Antibody Fv designs against a MarR family regulator

The target is a DNA-binding MarR family transcriptional regulator from Alphaproteobacteria.

Target sequence (residues unprefixed): MTSAASTPAYVLDEQIGFILRQVSQRHTTIFMTLMGEDLTPTQWAALAKLHQLGPLSQNLLGRHTAMDAATIKGVVDRLTKRGLTATSPDPDDGRRLLVALTPEGEAMVERCLPRAIAITEETLKELSAAERATLTALLQKML

Starting Fv (heavy chain H: and light chain L:, each numbered sequentially): VH: EVQLVESGGGLVKPGGSLRLSCAASGYTVDGFPLHWVRQAPGKGLEWIGYILGAAHTNHYNEKFKTRFTISVDKAKNSAYLQMNSLRAEDTAVYYCTRDTHDTNVFAYWGQGTLVTVSS VL: DIQMTQSPSSLSASVGDRVTITCRASEDIGNLLAWYQQKPGKVPKLLIYDADSLQTGVPSRFSGTGSGTDYTLTISSLQPEDVATYFCQQGYIRTRTFGQGTKLEIK

Predicted starting complex, target first:
């Protein structure tokens, strides 16, 4: 023993963490298939937020994309090497970087927006409109 | 201390052009987003656009995109608003602005320069 | 573009009154809302950013609340120097937009 009667049975397939990991893997596969442009989901998140908000400090961009300081730095470095973003030191605080889309980054986002919409539709295709609204609300509640 | 000073306003006839200047001091204008905002007499505030010279990026309110251009001269530490094909409704006080943290609020304002478009 | 609608367009209140001004966005702006004060003959001054954060040097009688599409600026006890026009502004998308303004006067 350990007896299942004295400890609730643990079935991996029923665990929320395992389900979320599988859903995330499915989303990533759909993303990589439909997005093109050699963009990862985190790179796209950064580009889309910069397009939405305009220039941001690197740390604020990290907060808006749910990335820690090391992760957002790596994402911005890779996007800057591709010419999609540019950075400049904050003249009031040299420890801060401002991040902005370049003209090439702007064009990339505009070209990719329809694909991002398609990725969302494919990811959620098995759900009705009501189920999508409920799922989104429940997931936001868990954040 | 950050200061912004606008100049170049005046009377212009409809269809004319005018270039406004924004002289910056206390920081390097090229390295921080600079915005233009206008206010018609007795009216509210209207955002025109921004430029970030160091990143070669800009964005405009669609209303002005074809007639107005924002630029930066790093050597003079100045920004400019080139306004073409002016109309009576472009009569306003024009401000240049900048933030203290990030680019989505306007913490520093110049004193404004008045543009009057009248026949 | 995101439209910002302020209410009321103008109001009069007495010194010591609690004053509220509302701002409604045409869509959810994620608390990325600023409030500005423009005294007669002066340039706009930032009061509140991120819906509820008080800018340095702004008196504590000013506060902001709200979420989603509905935001409120409150002056807890109106002072004579608070005579101004107040504007909200969304920073949620890079095409910034302002409310039309609320003119506040003392009775």
């Amino acid at each position: 023993m350990t007896s299942a009667a004295s400890t609730p049975a643990y079935v991996l397939d029923e665990q929320i963490g395992f389900i979320l990991r599988q859903v995330s893997q499915r989303h990533t596969t759909i993303f990589m298939t439909l997005m093109g442009e050699d963009l990862t989901p985190t790179q796209w998140a950064a580009l889309a937020k910069l397009h939405q908000l305009g220039p941001l400090s690197q740390n604020l961009l990290g907060r808006h994309t749910a990335m820690d300081a090391a992760t957002i730095k790596g994402v911005v470095d890779r996007l800057t090497k591709r010419g999609l973003t540019a950075t400049s030191p904050d003249p009031d605080d040299g420890r801060r970087l401002l991040v902005a889309l370049t003209p090439e980054g702007e064009a990339m986002v505009e070209r990719c927006l329809p694909r991002a919409i398609a990725i969302t539709e494919e990811t959620l295709k098995e759900l009705s409109a009501a189920e999508r609204a409920t799922l989104t609300a429940l997931l936001q509640k868990m954040l | 201390e950050v200061q912004l000073v606008e100049s170049g306003g005046g009377l212009v006839k409809p269809g004319g052009s005018l270039r406004l200047s924004c002289a910056a001091s206390g920081y390097t204008v090229d390295g921080f987003p600079l915005h233009w905002v206008r206010q018609a007499p007795g009216k509210g505030l209207e955002w025109i656009g921004y430029i970030l010279g160091a990143a070669h990026t800009n964005h405009y309110n669609e209303k002005f995109k074809t007639r107005f251009t924002i630029s930066v001269d790093k050597a003079k530490n100045s920004a400019y608003l080139q306004m073409n094909s002016l109309r009576a409704e472009d009569t306003a006080v024009y401000y240049c602005t900048r933030d203290t943290h990030d680019t989505n609020v306007f913490a520093y304002w110049g004193q404004g320069t008045l543009v009057t478009v009248s026949s | 573009d995101i439209q910002m609608t302020q209410s009321p367009s103008s109001l009069s209140a007495s010194v010591g009154d609690r004053v509220t001004i509302t701002c409604r966005a045409s869509e959810d702006i994620g608390n990325l809302l600023a409030w500005y004060q423009q005294k007669p003959g002066k340039v706009p001054k930032l009061l509140i950013y991120d819906a509820d954060s008080l800018q340095t040097g702004v008196p504590s009688r000013f506060s902001g609340t709200g979420s989603g599409t509905d935001y409120t600026l409150t002056i807890s006890s109106l002072q004579p120097e608070d005579v101004a026009t107040y504007f909200c502004q969304q920073g949620y998308i890079r095409t910034r937009t302002f409310g039309q303004g609320t003119k506040l006067e003392i009775k």

All structures and effects on binding described here are computed predictions, not laboratory measurements.

The mutant H:Y50N ranks far lower than the starting design. H:Tyr50 rests against the target's Pro55, and with asparagine the complex cannot be modelled confidently. Aromatic rings stack well on proline, and a short polar amide probably cannot replace that surface.

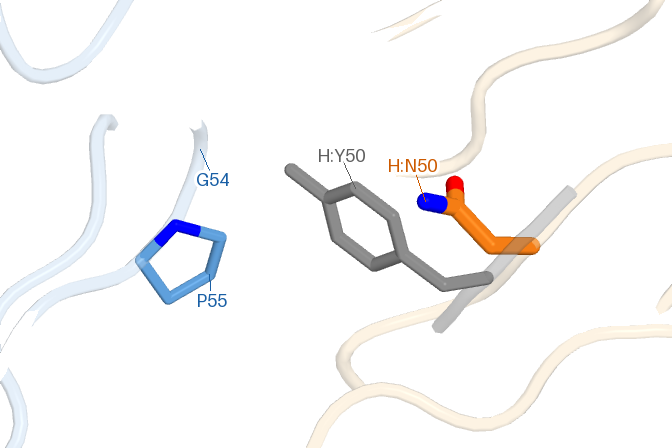
H:Y50N beside Gly54 and Pro55, with the old side chain gray, the new one orange and target residues blue. Here and below, any dashes link polar atoms that lie close in one sampled model; some don't hold up in repeat predictions, and the text doesn't count them.

H:A55L/H:H101R/L:R94K is predicted to bind more tightly and becomes the parent sequence. Where alanine only grazed the target, H:Leu55 covers the strand residues Ala86, Thr87, Ser88 and Ala100. L:Lys94 gives up arginine's His51 contacts and meets Gly54, keeping the Gln52 backbone hydrogen bond and the Glu106 salt bridge. H:Arg101 approaches the similarly charged Arg96, and H:Asp102 loses its bond to Ser57. Leucine's added packing is a plausible benefit, but no mutation is isolated.

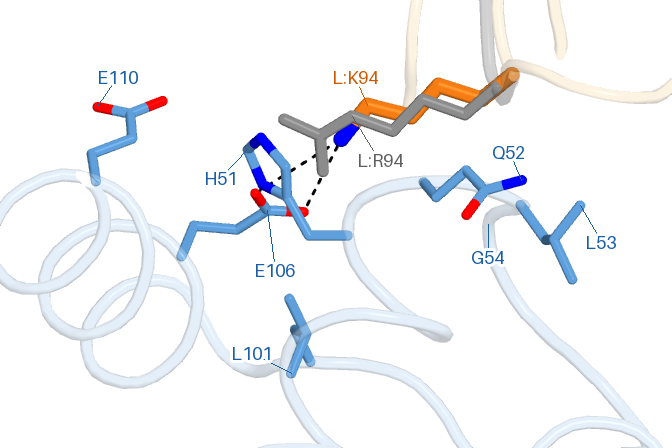
L:R94K among target residues including His51, Gln52, Gly54 and Glu106.

H:G31S/H:L55Y badly underperforms in silico. No reliable arrangement emerges, so the cause is uncertain. Tyrosine may be too bulky for the strand surface that H:Leu55 covers, or serine may crowd the space near Pro91.

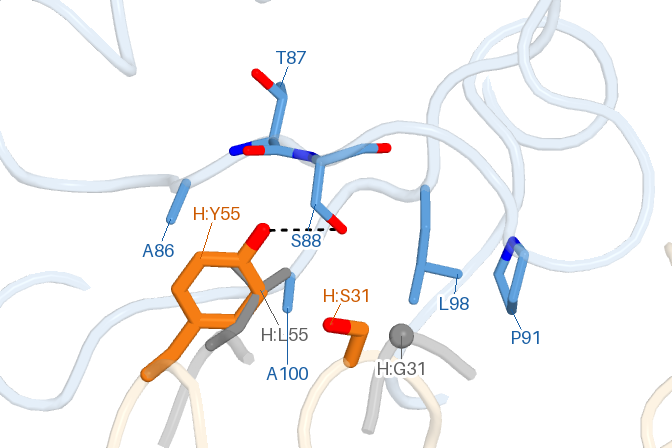
H:G31S/H:L55Y with Ala86, Thr87, Ser88, Pro91, Leu98 and Ala100.

H:R101G ranks about level with the parent sequence and is not kept. Glycine removes the positive charge near Arg96, and H:Asp102 regains its bond to Ser57. In this background, arginine appears to bring little net cost or benefit.

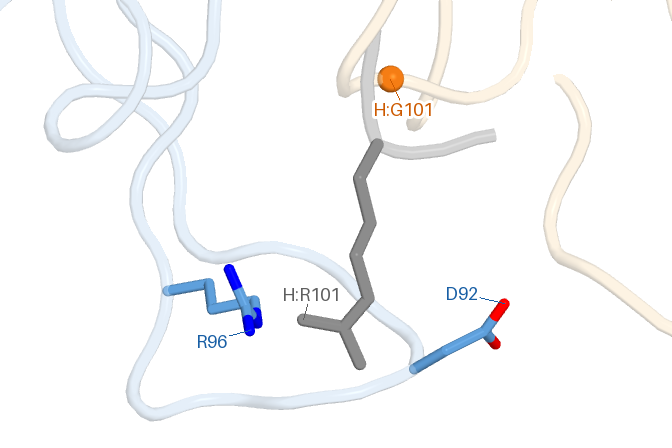
H:R101G near Asp92 and Arg96.

With L:L32V/L:K94R, the Fv is predicted to bind more weakly. Arginine recovers its hydrogen bonds to His51 and retains the Glu106 salt bridge, but the shorter L:Val32 no longer reaches His64 on a target helix. That loss may outweigh the extra bonds, although the two effects cannot be separated.

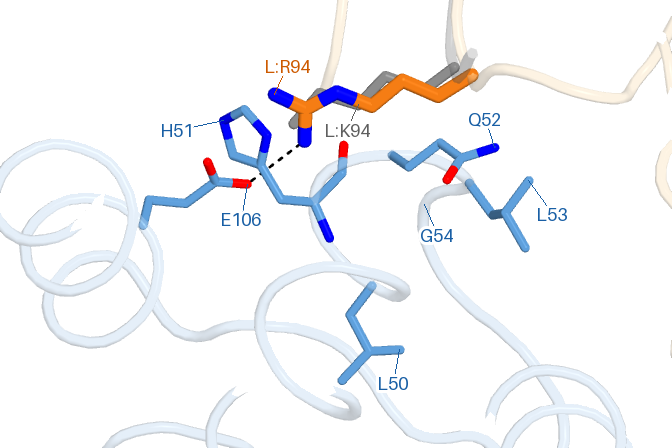
L:K94R alongside His51, Gln52, Leu53, Gly54 and Glu106.

H:A54L outperforms the parent sequence in silico and is carried forward. In heavy CDR2, leucine settles against Ser88, which alanine hardly reached. H:Thr28 also gains hydrogen bonds to Asp92, while H:Phe32 trades Pro91 and Leu98 for Arg96. The larger nonpolar side chain seems to fill a gap and reseat the neighbouring CDR1.

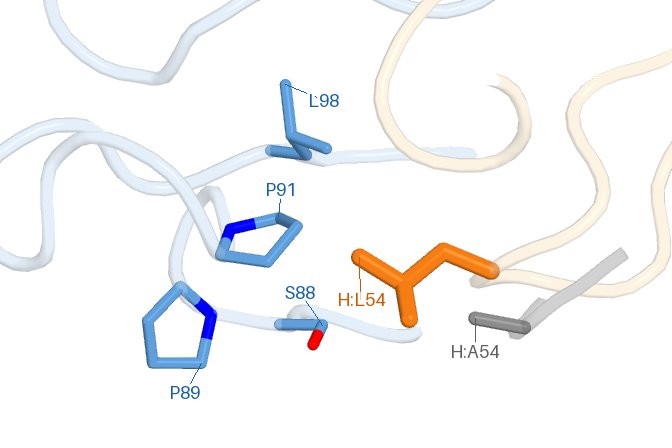
H:A54L with Ser88, Pro89, Pro91 and Leu98.

H:Y27F/L:Y92L/L:K94A ranks much lower, and its placement on the target is unresolved. Alanine cannot form the salt bridge that L:Lys94 makes with Glu106, and leucine removes the ring lying against Gln52. These light CDR3 changes look more costly than altering H:Tyr27, which only brushes Asp92, but any of them could contribute.

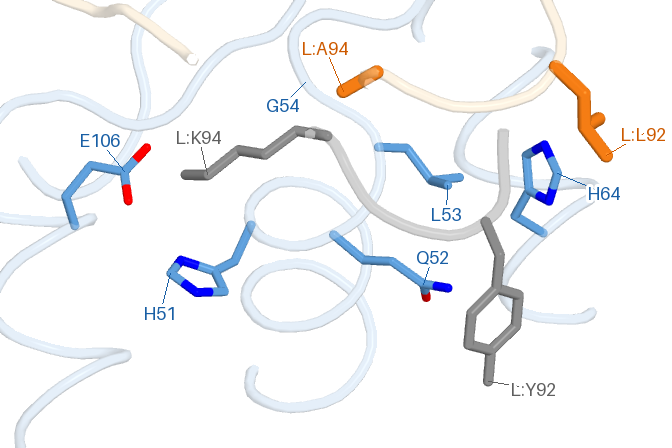
L:Y92L/L:K94A amid target residues including Gln52, Gly54 and Glu106.

H:F32L/H:R101M/L:L32Y is predicted to bind far more weakly and yields no dependable complex. In the current parent sequence, H:Arg101 forms a salt bridge with Asp90, which neutral methionine cannot supply. Losing the H:Phe32 ring beside Arg96, or forcing a tyrosine against His64, could also be responsible.

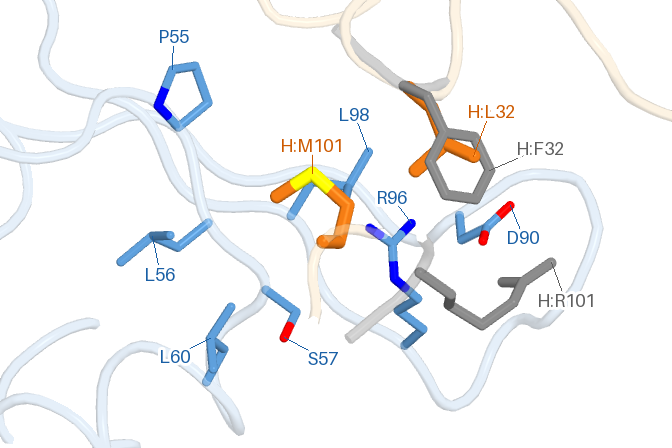
H:F32L/H:R101M superimposed on the parent's pose, near Pro55, Ser57, Asp90, Arg96 and Leu98.

H:T57V/L:Y92N underperforms in silico. Valine gains contact with Ala100, and asparagine exchanges tyrosine's packing on Gln52 for an additional hydrogen bond. Both look reasonable locally, but H:Thr28 loses its bonds to Asp92 and H:Phe32 leaves Arg96, so the cost may lie in heavy CDR1.

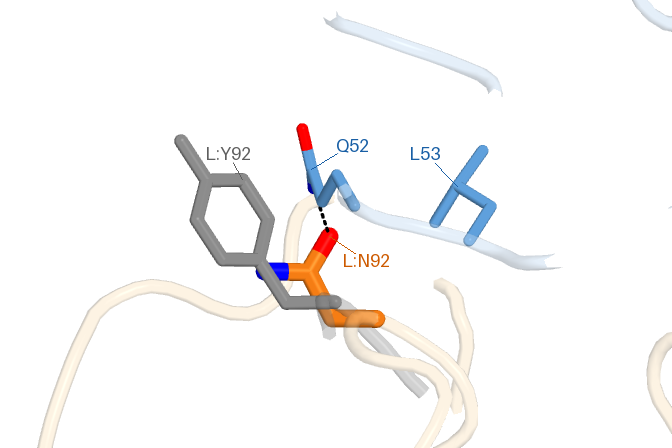
L:Y92N next to Gln52 and Leu53.

The mutant H:L54D ranks lower. Aspartate scarcely reaches Ser88, and H:Thr28 lets go of Pro91 and Asp92. A new salt bridge from H:Arg101 to Asp92 does not compensate, suggesting that leucine's nonpolar bulk helps position the nearby loop.

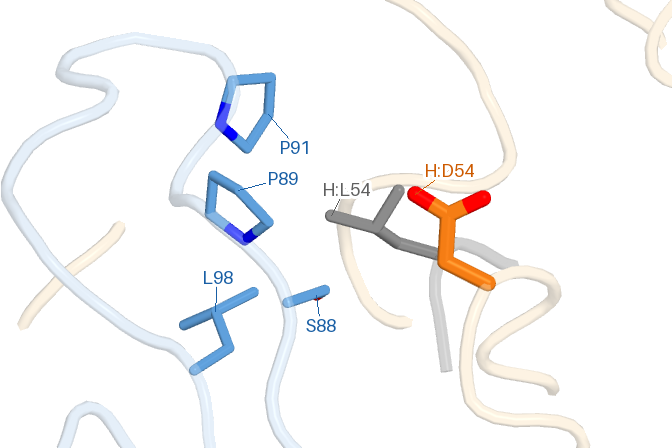
H:L54D near Ser88, Pro89, Pro91 and Leu98.

H:P33V/L:Y92N ranks higher, and both mutations enter the parent sequence. H:Val33 presses against Pro55, which proline was only skimming, and H:Thr57 joins that cluster. L:Asn92 again hydrogen-bonds to Gln52. Because L:Y92N also appears in a lower-ranked mutant, tighter enclosure of Pro55 is an attractive explanation, though neither mutation is tested alone.

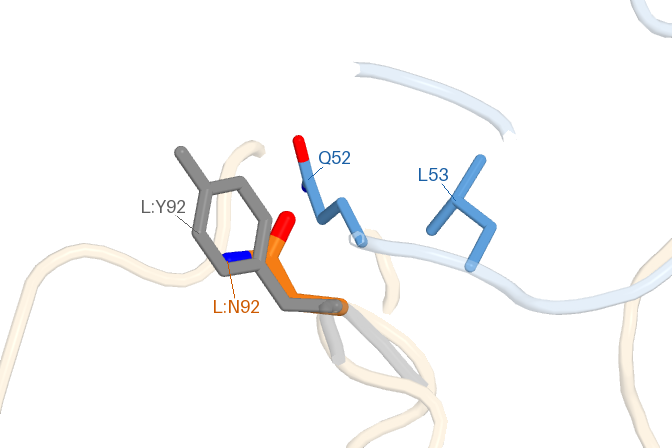
L:Y92N with the target's Gln52 and Leu53.

Weaker binding is predicted for H:T28P/L:G91S. Proline still touches Pro91 but has neither threonine's hydroxyl nor its backbone NH, and the bonds to Asp92 disappear. H:Gly31 and H:Phe32 also disengage from Arg96. L:Ser91, like the glycine before it, hardly meets Leu53, so the proline is the likelier cause.

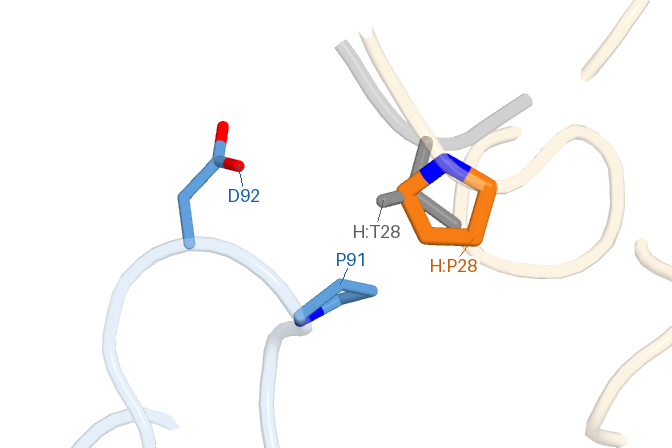
H:T28P beside Pro91 and Asp92.

H:G31S/L:G30Y/L:T95S ranks below the parent sequence. H:Ser31 keeps the backbone bond to Arg96 and adds contact with Pro91, while neither light-chain position steadily engages the target before or after. H:Thr57 slips off Pro55, but the contacts offer no clear explanation.

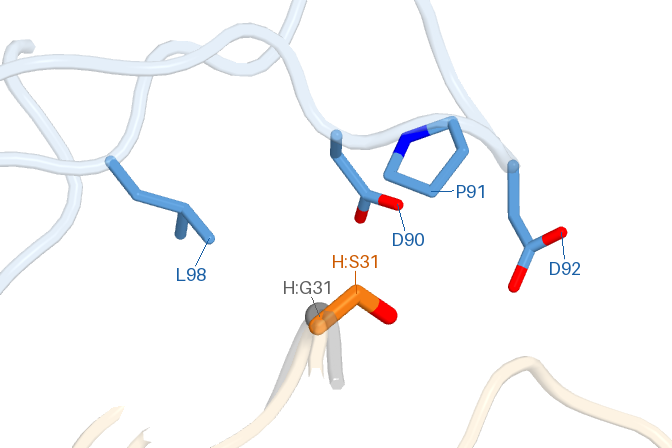
H:G31S with Asp90, Pro91, Asp92 and Leu98.

H:L54D, now made in the parent sequence carrying H:Val33 and L:Asn92, underperforms in silico. This time aspartate touches and hydrogen-bonds to Ser88, but leucine's contact with Leu98 is gone, as are the heavy CDR1 bonds to Asp92 and Arg96. Even with a polar partner, a carboxylate seems a poor substitute here, perhaps because it is costly to strip of water.

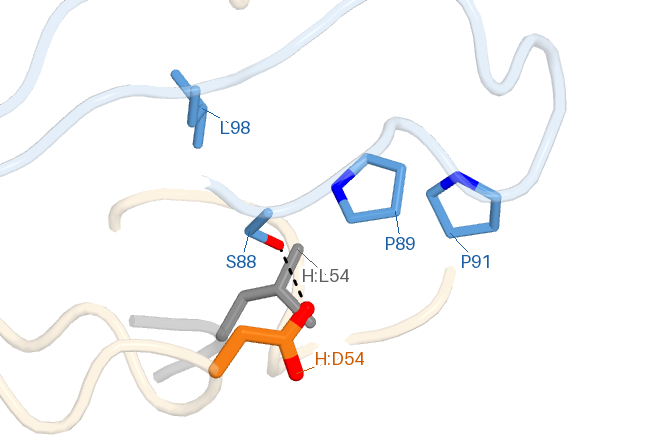
H:L54D and the target's Ser88, Pro89, Pro91 and Leu98.

H:Y50D/H:L54S/L:I93R is predicted to bind much more weakly, and the Fv shifts on the target. H:Asp50 loses Pro55, H:Ser54 gives up leucine's packing on Ser88 and Leu98, and L:Arg93 stays as peripheral as isoleucine. This fits the earlier single mutants, in which polar residues at these two heavy-chain positions rank lower.

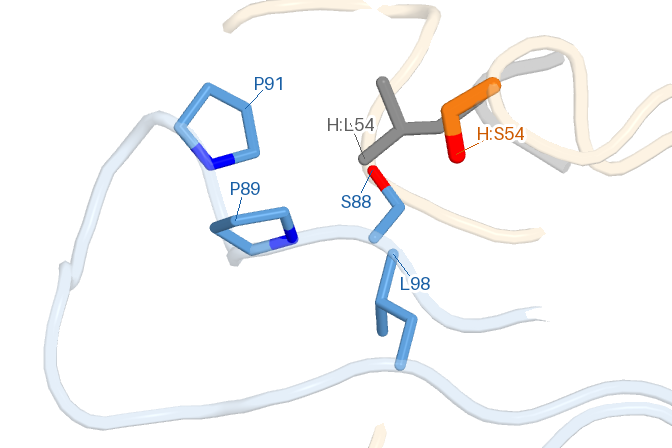
H:L54S alongside Ser88, Pro89, Pro91 and Leu98.

The best design carries H:P33V/H:A54L/H:A55L/H:H101R/L:Y92N/L:R94K. It ranks far higher than the start, and its interface is modelled with moderate confidence.

Final sequence: VH: EVQLVESGGGLVKPGGSLRLSCAASGYTVDGFVLHWVRQAPGKGLEWIGYILGLLHTNHYNEKFKTRFTISVDKAKNSAYLQMNSLRAEDTAVYYCTRDTRDTNVFAYWGQGTLVTVSS VL: DIQMTQSPSSLSASVGDRVTITCRASEDIGNLLAWYQQKPGKVPKLLIYDADSLQTGVPSRFSGTGSGTDYTLTISSLQPEDVATYFCQQGNIKTRTFGQGTKLEIK

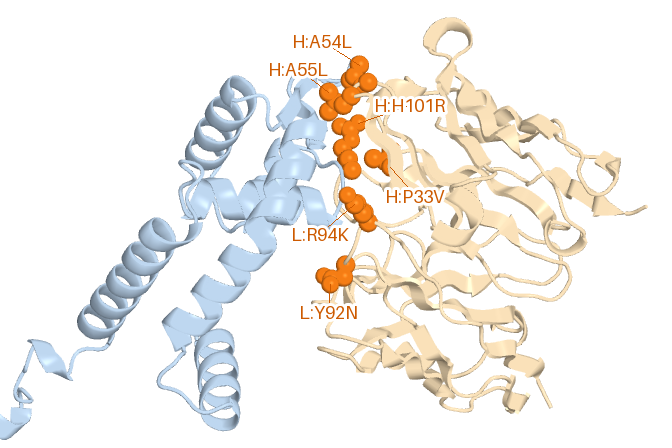
The final complex, with the target pale blue, the binder pale orange and side chains that differ from the start as orange spheres.

The predictions favor a binder that surrounds Pro55 with the aromatic H:Tyr50, supported by H:Val33, H:Leu52 and H:Thr57, and covers the strands around Ala86, Ser88, Leu98 and Ala100 with the aliphatic H:Leu54 and H:Leu55. Single mutants support H:Tyr50 and H:Leu54 directly; the other preferences are inferred from contacts and combined mutations.

Around this core, the favored contacts are largely polar. H:Thr28 hydrogen-bonds to Asp92, L:Asn92 to Gln52, and the positive L:Lys94 pairs with Glu106. H:Arg101 pairs with Asp90 and Asp93, although glycine serves about as well in an earlier background. H:Phe32 and L:Leu32 add nonpolar contact with Arg96 and His64, respectively.

The clearest changes to avoid are small polar or acidic replacements for H:Tyr50 and H:Leu54. Mutants containing H:L55Y, H:T28P, H:G31S or L:K94A, or replacing L:Leu32, also rank lower, though always in combination. A new local hydrogen bond deserves caution when the model shows heavy CDR1 losing its hold on Asp92 and Arg96.